The target is a DUF4365 domain-containing protein from Pseudomonadota.

Target sequence: MNTIDDLPQRPSAHDTAEAAETAFRHAINAHELFIVQREDRNDYGTDVQIEARDGKAMTNIRVHVQLKGTKSDGNTDDSISVTVDRTNLNYLLMQPDSIYVCYHLPSKRLLVRYAQDIHRKYEHRSADWLDQKTLTVRFAELFDEEFQRRLNA

Starting minibinder sequence: RLERQFRNLRYIAEFALQLKSKKSYKTVFKIFEEMFEDLEKYGASEKLIKETKELYEDFKEKIKQ

Co-folded model of the target and the binder:
Amino acid sequence: MNTIDDLPQRPSAHDTAEAAETAFRHAINAHELFIVQREDRNDYGTDVQIEARDGKAMTNIRVHVQLKGTKSDGNTDDSISVTVDRTNLNYLLMQPDSIYVCYHLPSKRLLVRYAQDIHRKYEHRSADWLDQKTLTVRFAELFDEEFQRRLNA
Amino acid sequence: RLERQFRNLRYIAEFALQLKSKKSYKTVFKIFEEMFEDLEKYGASEKLIKETKELYEDFKEKIKQ
């Protein structure tokens, strides 16, 4: 049966990005702790800026989010490993409170890590990390209500 | 809030010194300007004002090297 093969094929990276964006917006909207101020899709994923709320009040506390999606197999401890461009990490590190959020499509989980934690780990591990083009980053913490409350605090 | 803002500023300044780029230095100076405005606006403690000024002068000295 070849009927699907006879149709135009949509790049899988586009489907992954849409899935991540949908999951992220749903997670943000569920708890009234943040609002999405900007959302820009690019070659690294989706660049999102969120703003912390205090009830109905806007706080002007902005968090820069680099949102990614992945279909890769998870690690045996349920963490996932994702390749990150070092120049993208440098950009995030010049932003206050910046985070990576990764949507794992097979398990339908949003995982999170502070850009600063990635920096600290690689700085300690390798003196030449700034010469690397990419970094392998392990994501283990859920982007859940508890995390959002800590981020809002 | 101001203490969180100070910790972020300190981190960004330290990272900018690691990058050693003029663009990153300009970004840090913009963030310092915003920080000094907020310190005055929200009536920061004398300790935090002093710490911020010390960080600013230290940053200026380090970019000369």

Every structure and every effect on binding described here is a computational prediction, not a measurement.

If binder Ile31 is mutated to Tyr, the starting design is predicted to be outperformed. Ile31, in the binder's second helix, makes no steady contact with the target, whereas the tyrosine forms a hydrogen bond to the backbone of target Met94. The gain plausibly comes from how this long, rigid side chain spans the gap and presents its hydroxyl. The variant becomes the running best.

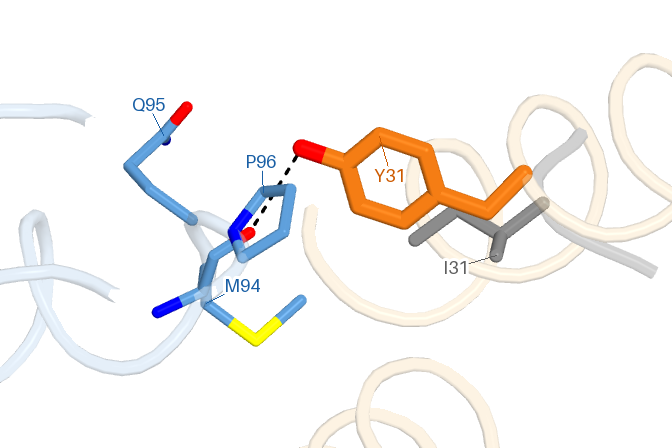
Binder Ile31 to Tyr is shown with the old side chain in gray, the new one in orange, and target Met94, Gln95 and Pro96 in blue. Only one of the repeated predictions is pictured each time, with dashes for its possible hydrogen bonds; the text counts only contacts that most of the models share.

Owing to the mutation of binder Ile12 to Gln, the modelled complex weakens. From the first helix, Ile12 rests against target Met94, Gln95 and Pro96. Glutamine keeps only Met94, adding a hydrogen bond to its backbone, while binder Ala16 and Leu19 lose their contact with that methionine. The new polar bond apparently cannot repay the lost nonpolar packing, and Ile12 stays.

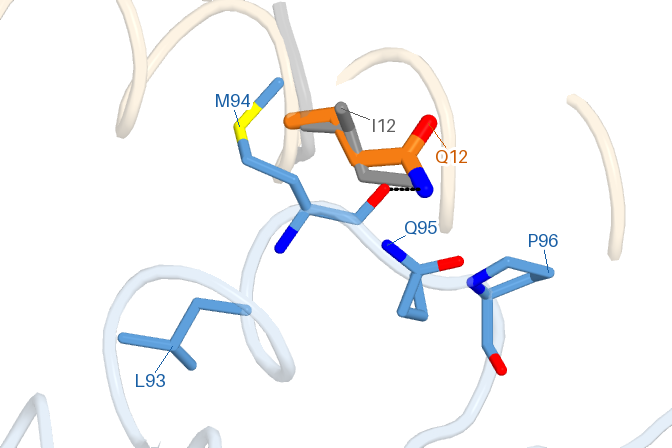
Binder Ile12 to Gln is shown with target Leu93, Met94, Gln95 and Pro96.

The variant with binder Arg4 changed to Gln is expected to bind less avidly than the running best. Arg4, early in the first helix, forms a salt bridge with target Asp97 and hydrogen bonds to the backbone of target Leu151 and Ala153. The shorter, neutral glutamine only grazes Asp97, which suggests that this site calls for arginine's charge and reach. Arg4 is retained.

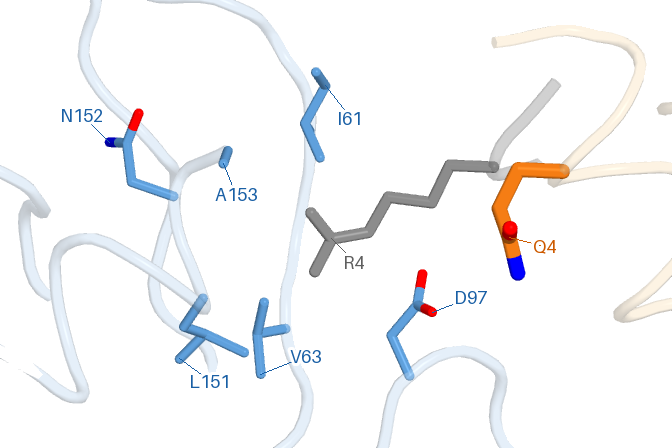
Binder Arg4 to Gln is shown with target residues including Asp97, Leu151 and Ala153.

If binder Thr27 is mutated to Gln, the running best is predicted to be surpassed. Both side chains lie against target Met94 from the second helix, so the contacts do not explain the gain, although a longer, more flexible residue may settle more easily around the methionine. Gln27 is carried forward alongside Tyr31.

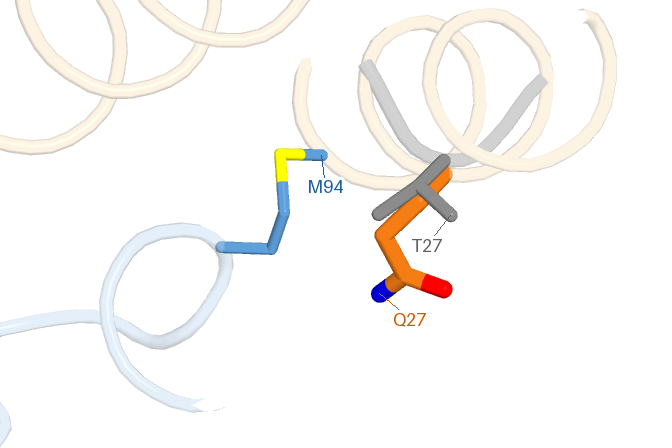
Binder Thr27 to Gln is shown beside target Met94.

With the paired binder mutations Ala16 to Leu and Tyr31 to Asn, the complex is predicted to weaken greatly. In the running best, Ala16 of the first helix sits against target Met94, and Tyr31 bonds to that residue's backbone. The variant cannot be placed reliably on the target, so its contacts are unknown. Leucine may crowd the methionine and asparagine may fall short of it, but this variant cannot separate the effects. Neither mutation is kept.

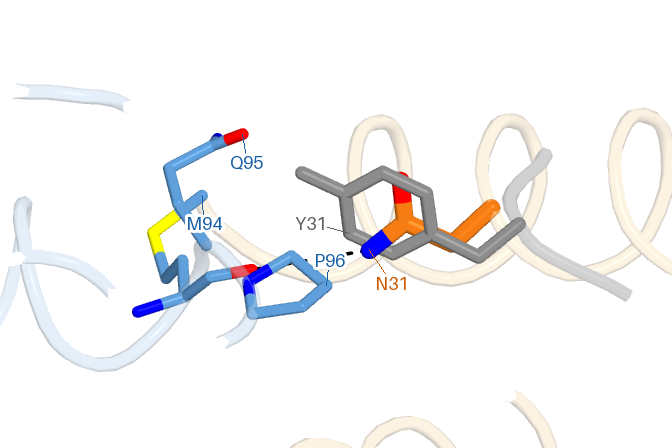
Binder Tyr31 to Asn is shown with target Met94, Gln95 and Pro96.

The variant taking binder Tyr11 to Phe is expected to bind more avidly than the running best. Tyr11, in the first helix, lies against target Leu93, Gln116 and His119 and forms a hydrogen bond with the histidine. Phenylalanine gives up that bond but preserves the packing, and binder Asn8 gains a hydrogen bond to the backbone of target Asp97. The ring seems to be the useful part, and removing the hydroxyl may let the helix seat better. Phe11 joins the running best.

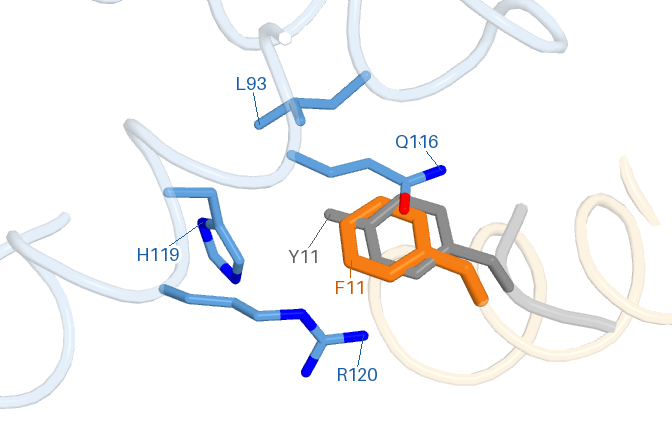
Binder Tyr11 to Phe is shown with target Leu93, Gln116, His119 and Arg120.

If binder Tyr31 is mutated to Asn on its own, the running best is predicted to remain the better binder. The hydrogen bond to the backbone of target Met94 disappears and no steady contact replaces it, probably because asparagine, though polar, is too short. Tyr31 stays. The loss is smaller than when Ala16 to Leu accompanies this mutation, hinting that the leucine does harm of its own, although the two variants also differ at binder position 11.

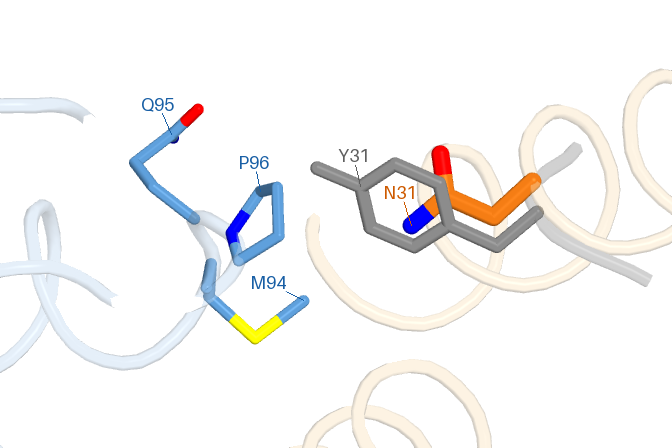
Binder Tyr31 to Asn is drawn near target Met94, Gln95 and Pro96.

After the mutation of binder Ser24 to Asn, the modelled complex holds about as well as before. Either residue touches target Met94 from the second helix, and binder Leu19 picks up a contact with target Asn90 without evident benefit. The position appears to accept either small polar side chain, and the running best keeps Ser24.

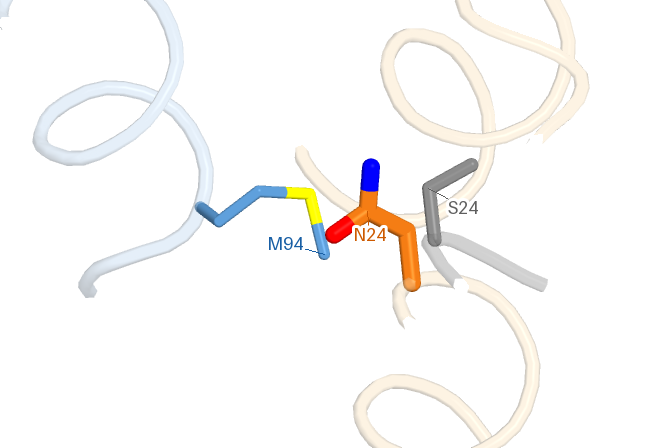
Binder Ser24 to Asn is shown beside target Met94.

The binder Arg4 to Gln variant, now made with Gln27 and Phe11 in place, is predicted to bind far less avidly than the running best. Glutamine again merely brushes target Asp97, forfeiting the salt bridge and the backbone bonds to target Leu151 and Ala153. Binder Leu19 gains contact with target Asn90, but binder Asn8 loses its bond to the Asp97 backbone and binder Gln18 its bond to target His119. The arginine may therefore help position much of the first helix, and it is retained.

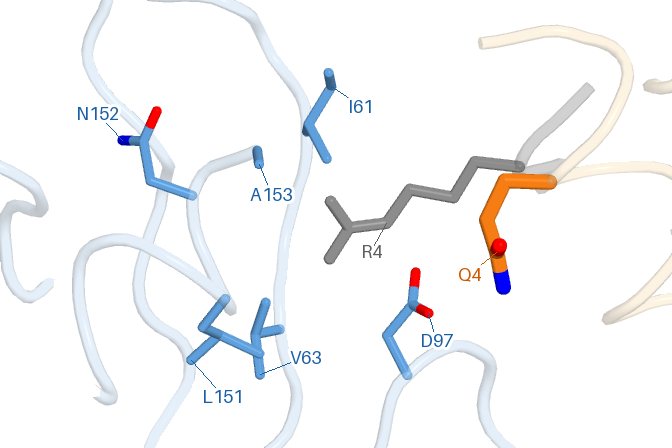
Binder Arg4 to Gln is drawn with target Ile61, Val63, Asp97, Leu151, Asn152 and Ala153.

If the binder mutations Arg1 to Asn and Glu14 to Asn are made together, the running best is expected to be outperformed. Arg1, in the loop that opens the chain, leans on target Ile61, which the asparagine scarcely reaches. Binder position 14, in the first helix, has no steady target contact before or after. The contacts offer no explanation for the gain, and neither mutation can be credited alone. Both are carried forward.

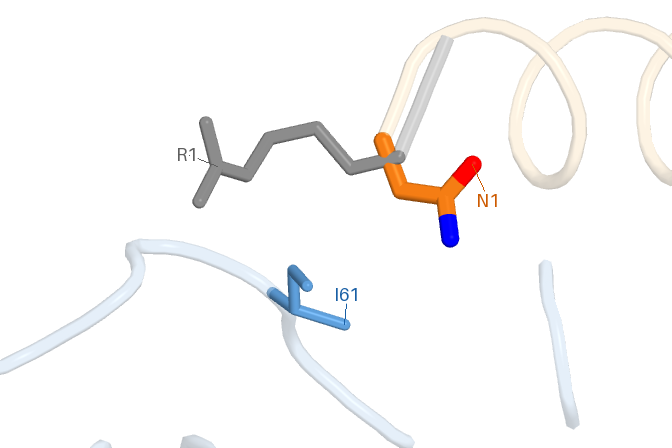
Binder Arg1 to Asn is shown beside target Ile61.

Owing to the binder mutations Arg4 to Pro and Phe15 to Tyr, the modelled complex weakens sharply. Proline makes none of the arginine's contacts and, lacking a backbone amide hydrogen, may also disturb the helix. Phe15, further along that helix, nestles among target Asn90, Leu93, Met94, His119 and Trp129. Tyrosine keeps Leu93 and His119 but leaves Met94 and Trp129, instead touching target Leu130 and forming hydrogen bonds with target Arg86 and Asn90. Binder Asn8 also loses its bond to the backbone of target Asp97, and binder Gln18 its bonds to target His119 and Glu123. Since replacing Arg4 is costly by itself, the tyrosine's share is unknown. Both mutations are dropped.

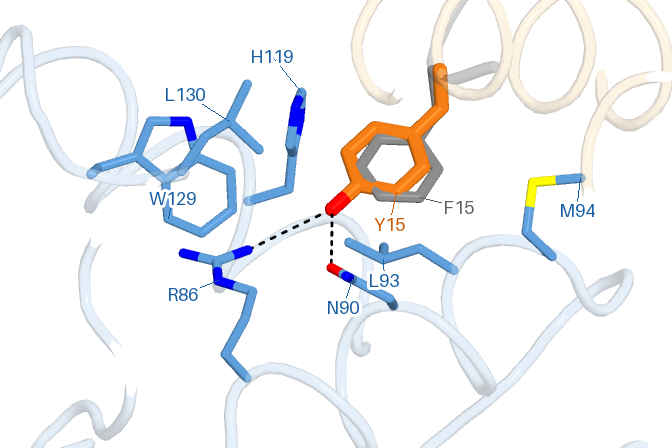
Binder Phe15 to Tyr is shown with target Arg86, Asn90, Leu93, Met94, His119, Trp129 and Leu130.

The variant with binder Ile12 changed to Ala is expected to bind far less avidly than the running best. Where isoleucine covers target Met94, Gln95 and Pro96, alanine's methyl group hardly reaches Met94, and binder Asn8 loses its bond to the backbone of target Asp97. Together with the glutamine variant, this suggests that the position needs both bulk and nonpolar character. Ile12 remains.

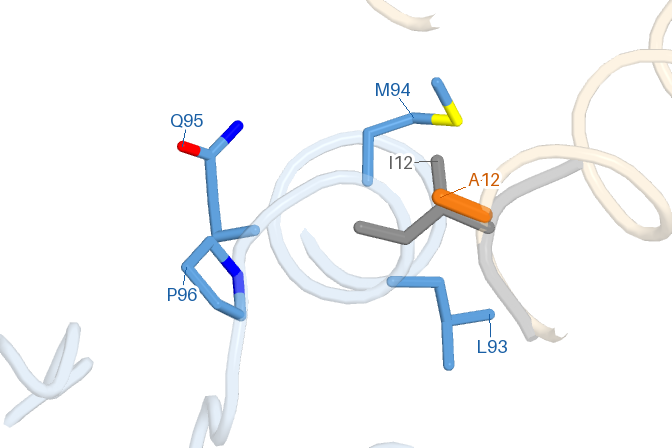
Binder Ile12 to Ala is shown with target Leu93, Met94, Gln95 and Pro96.

If binder Ile63 is mutated to Ala, the running best is predicted to be roughly matched. The position lies in the third helix, where neither side chain has a steady contact with the target. That presumably explains why a truncation so costly at binder position 12 makes little difference here. The mutation is not adopted.

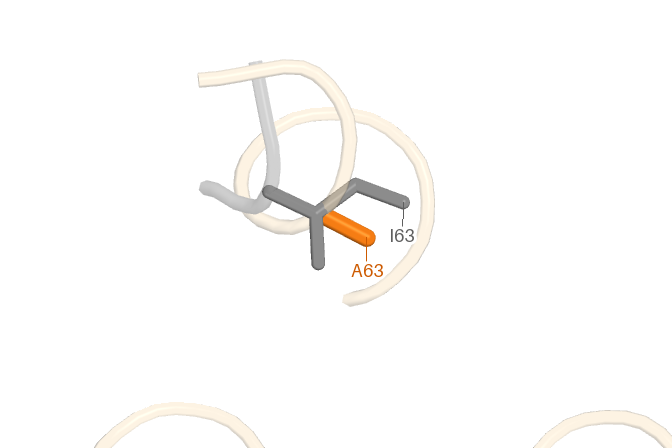
Binder Ile63 to Ala is shown with no target residue near enough to draw.

With the binder mutations Leu19 to Phe and Val28 to Ile, the complex is computed to weaken greatly. Leu19, in the first helix, contacts target Asn90 and Met94, but phenylalanine retains only Asn90. In the second helix, Ile28 presses against Met94, which valine only skims. Elsewhere, binder Arg4 gains a bond to the backbone of target Arg150, and binder Asn8 exchanges its bond to the backbone of target Asp97 for one to target Gln116. Binder Gln18 gives up its bonds to target His119 and Glu123 and rests on target Leu130. Added bulk around Met94 may shift the whole first helix, though neither mutation can be singled out. Neither is kept.

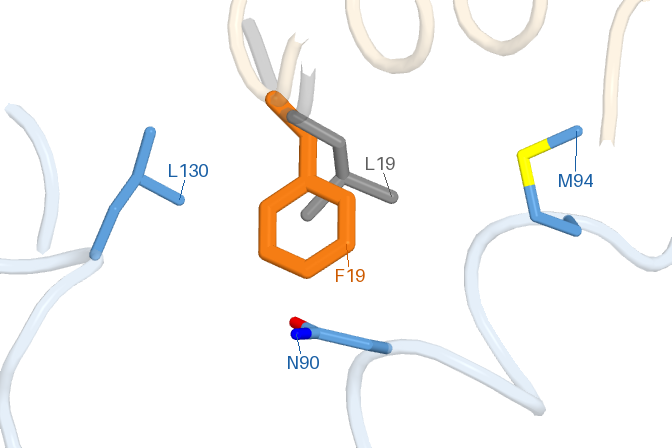
Binder Leu19 to Phe is shown with target Asn90, Met94 and Leu130.

The binder Glu34 to Gln variant is expected to bind about as well as the running best. Neither residue engages the target steadily from this site in the second helix, so the charge seems unimportant for binding. Binder Asn8 gains a hydrogen bond to target Gln116 and binder Tyr31 a contact with target Pro96, but these bring no clear advantage. Glu34 stays.

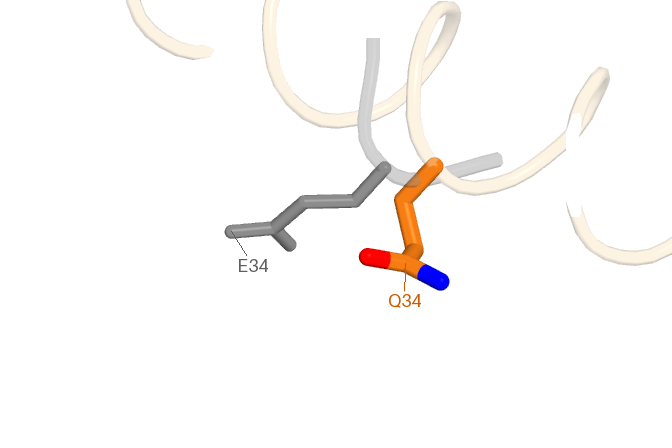
Binder Glu34 to Gln is shown with no target residue close enough to appear.

If the binder mutations Arg4 to Gln and Tyr31 to Gly are combined, the running best is predicted to be much the better binder. Neither new residue holds a target contact, so the arginine's polar network and the tyrosine's bond to target Met94 vanish together. Binder Asn8 loses the backbone of target Asp97, and binder Ile12 loses target Pro96. A new bond from binder Gln27 to the Met94 backbone does not compensate. Glycine may also loosen the second helix, but losing Arg4 could alone account for a large decline. The pair is discarded.

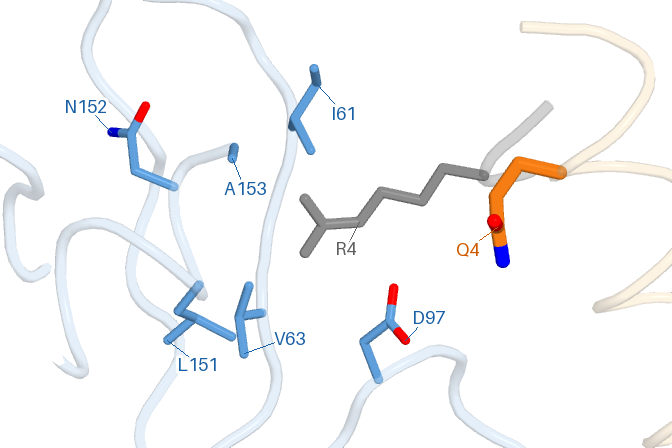
Binder Arg4 to Gln is shown among target residues including Asp97, Leu151 and Ala153.

Owing to the mutation of binder Tyr31 to His, the modelled complex weakens. Histidine preserves the hydrogen bond to the backbone of target Met94, yet binder Leu19 loses contact with that methionine and binder Asn8 loses its bond to the backbone of target Asp97. The bond alone thus seems insufficient, perhaps because the shorter ring can make it only by drawing the binder out of position. Tyr31 is retained.

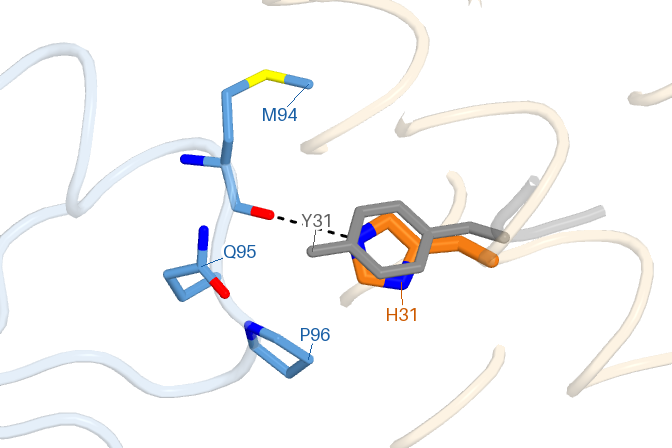
Binder Tyr31 to His is shown with target Met94, Gln95 and Pro96.

The best design overall carries Arg1 to Asn, Tyr11 to Phe, Glu14 to Asn, Thr27 to Gln and Ile31 to Tyr. It is predicted to bind far better than the starting design, and its interface is modelled with confidence.

Final minibinder sequence: NLERQFRNLRFIANFALQLKSKKSYKQVFKYFEEMFEDLEKYGASEKLIKETKELYEDFKEKIKQ

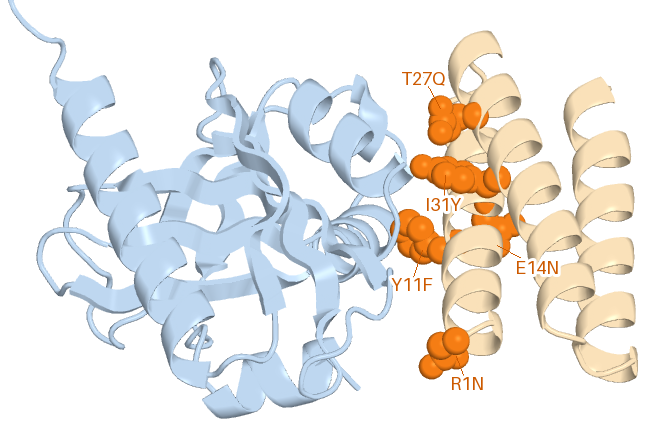
The whole final complex is shown with the target in pale blue, the binder in pale orange, and the side chains that differ from the start as orange spheres.

Against this target, the predictions favor a binder whose first helix combines a charged anchor with a nonpolar face. Binder Arg4 supplies the anchor at target Asp97 and the backbone of target Leu151 and Ala153. The face consists of a bulky aliphatic Ile12 over target Met94 to Pro96, Phe11 in preference to tyrosine against target Leu93, Gln116 and His119, and Phe15 reaching target Trp129. Binder Asn8 and Gln18 flank it with amides that bond to target Asp97 and to target His119 and Glu123, respectively, although neither is tested by mutation.

Around target Met94, the predictions favor a close fit from binder Ala16, Leu19, a small polar residue at 24, glutamine over threonine at 27, and tyrosine over isoleucine, asparagine or histidine at 31. They disfavor replacing Arg4, making position 12 small or polar, and shortening Tyr31. Extra bulk near Met94 from binder positions 16, 19 and 28 also looks risky, though that evidence comes only from paired mutations. A new hydrogen bond appears worthwhile only where the surrounding packing survives it.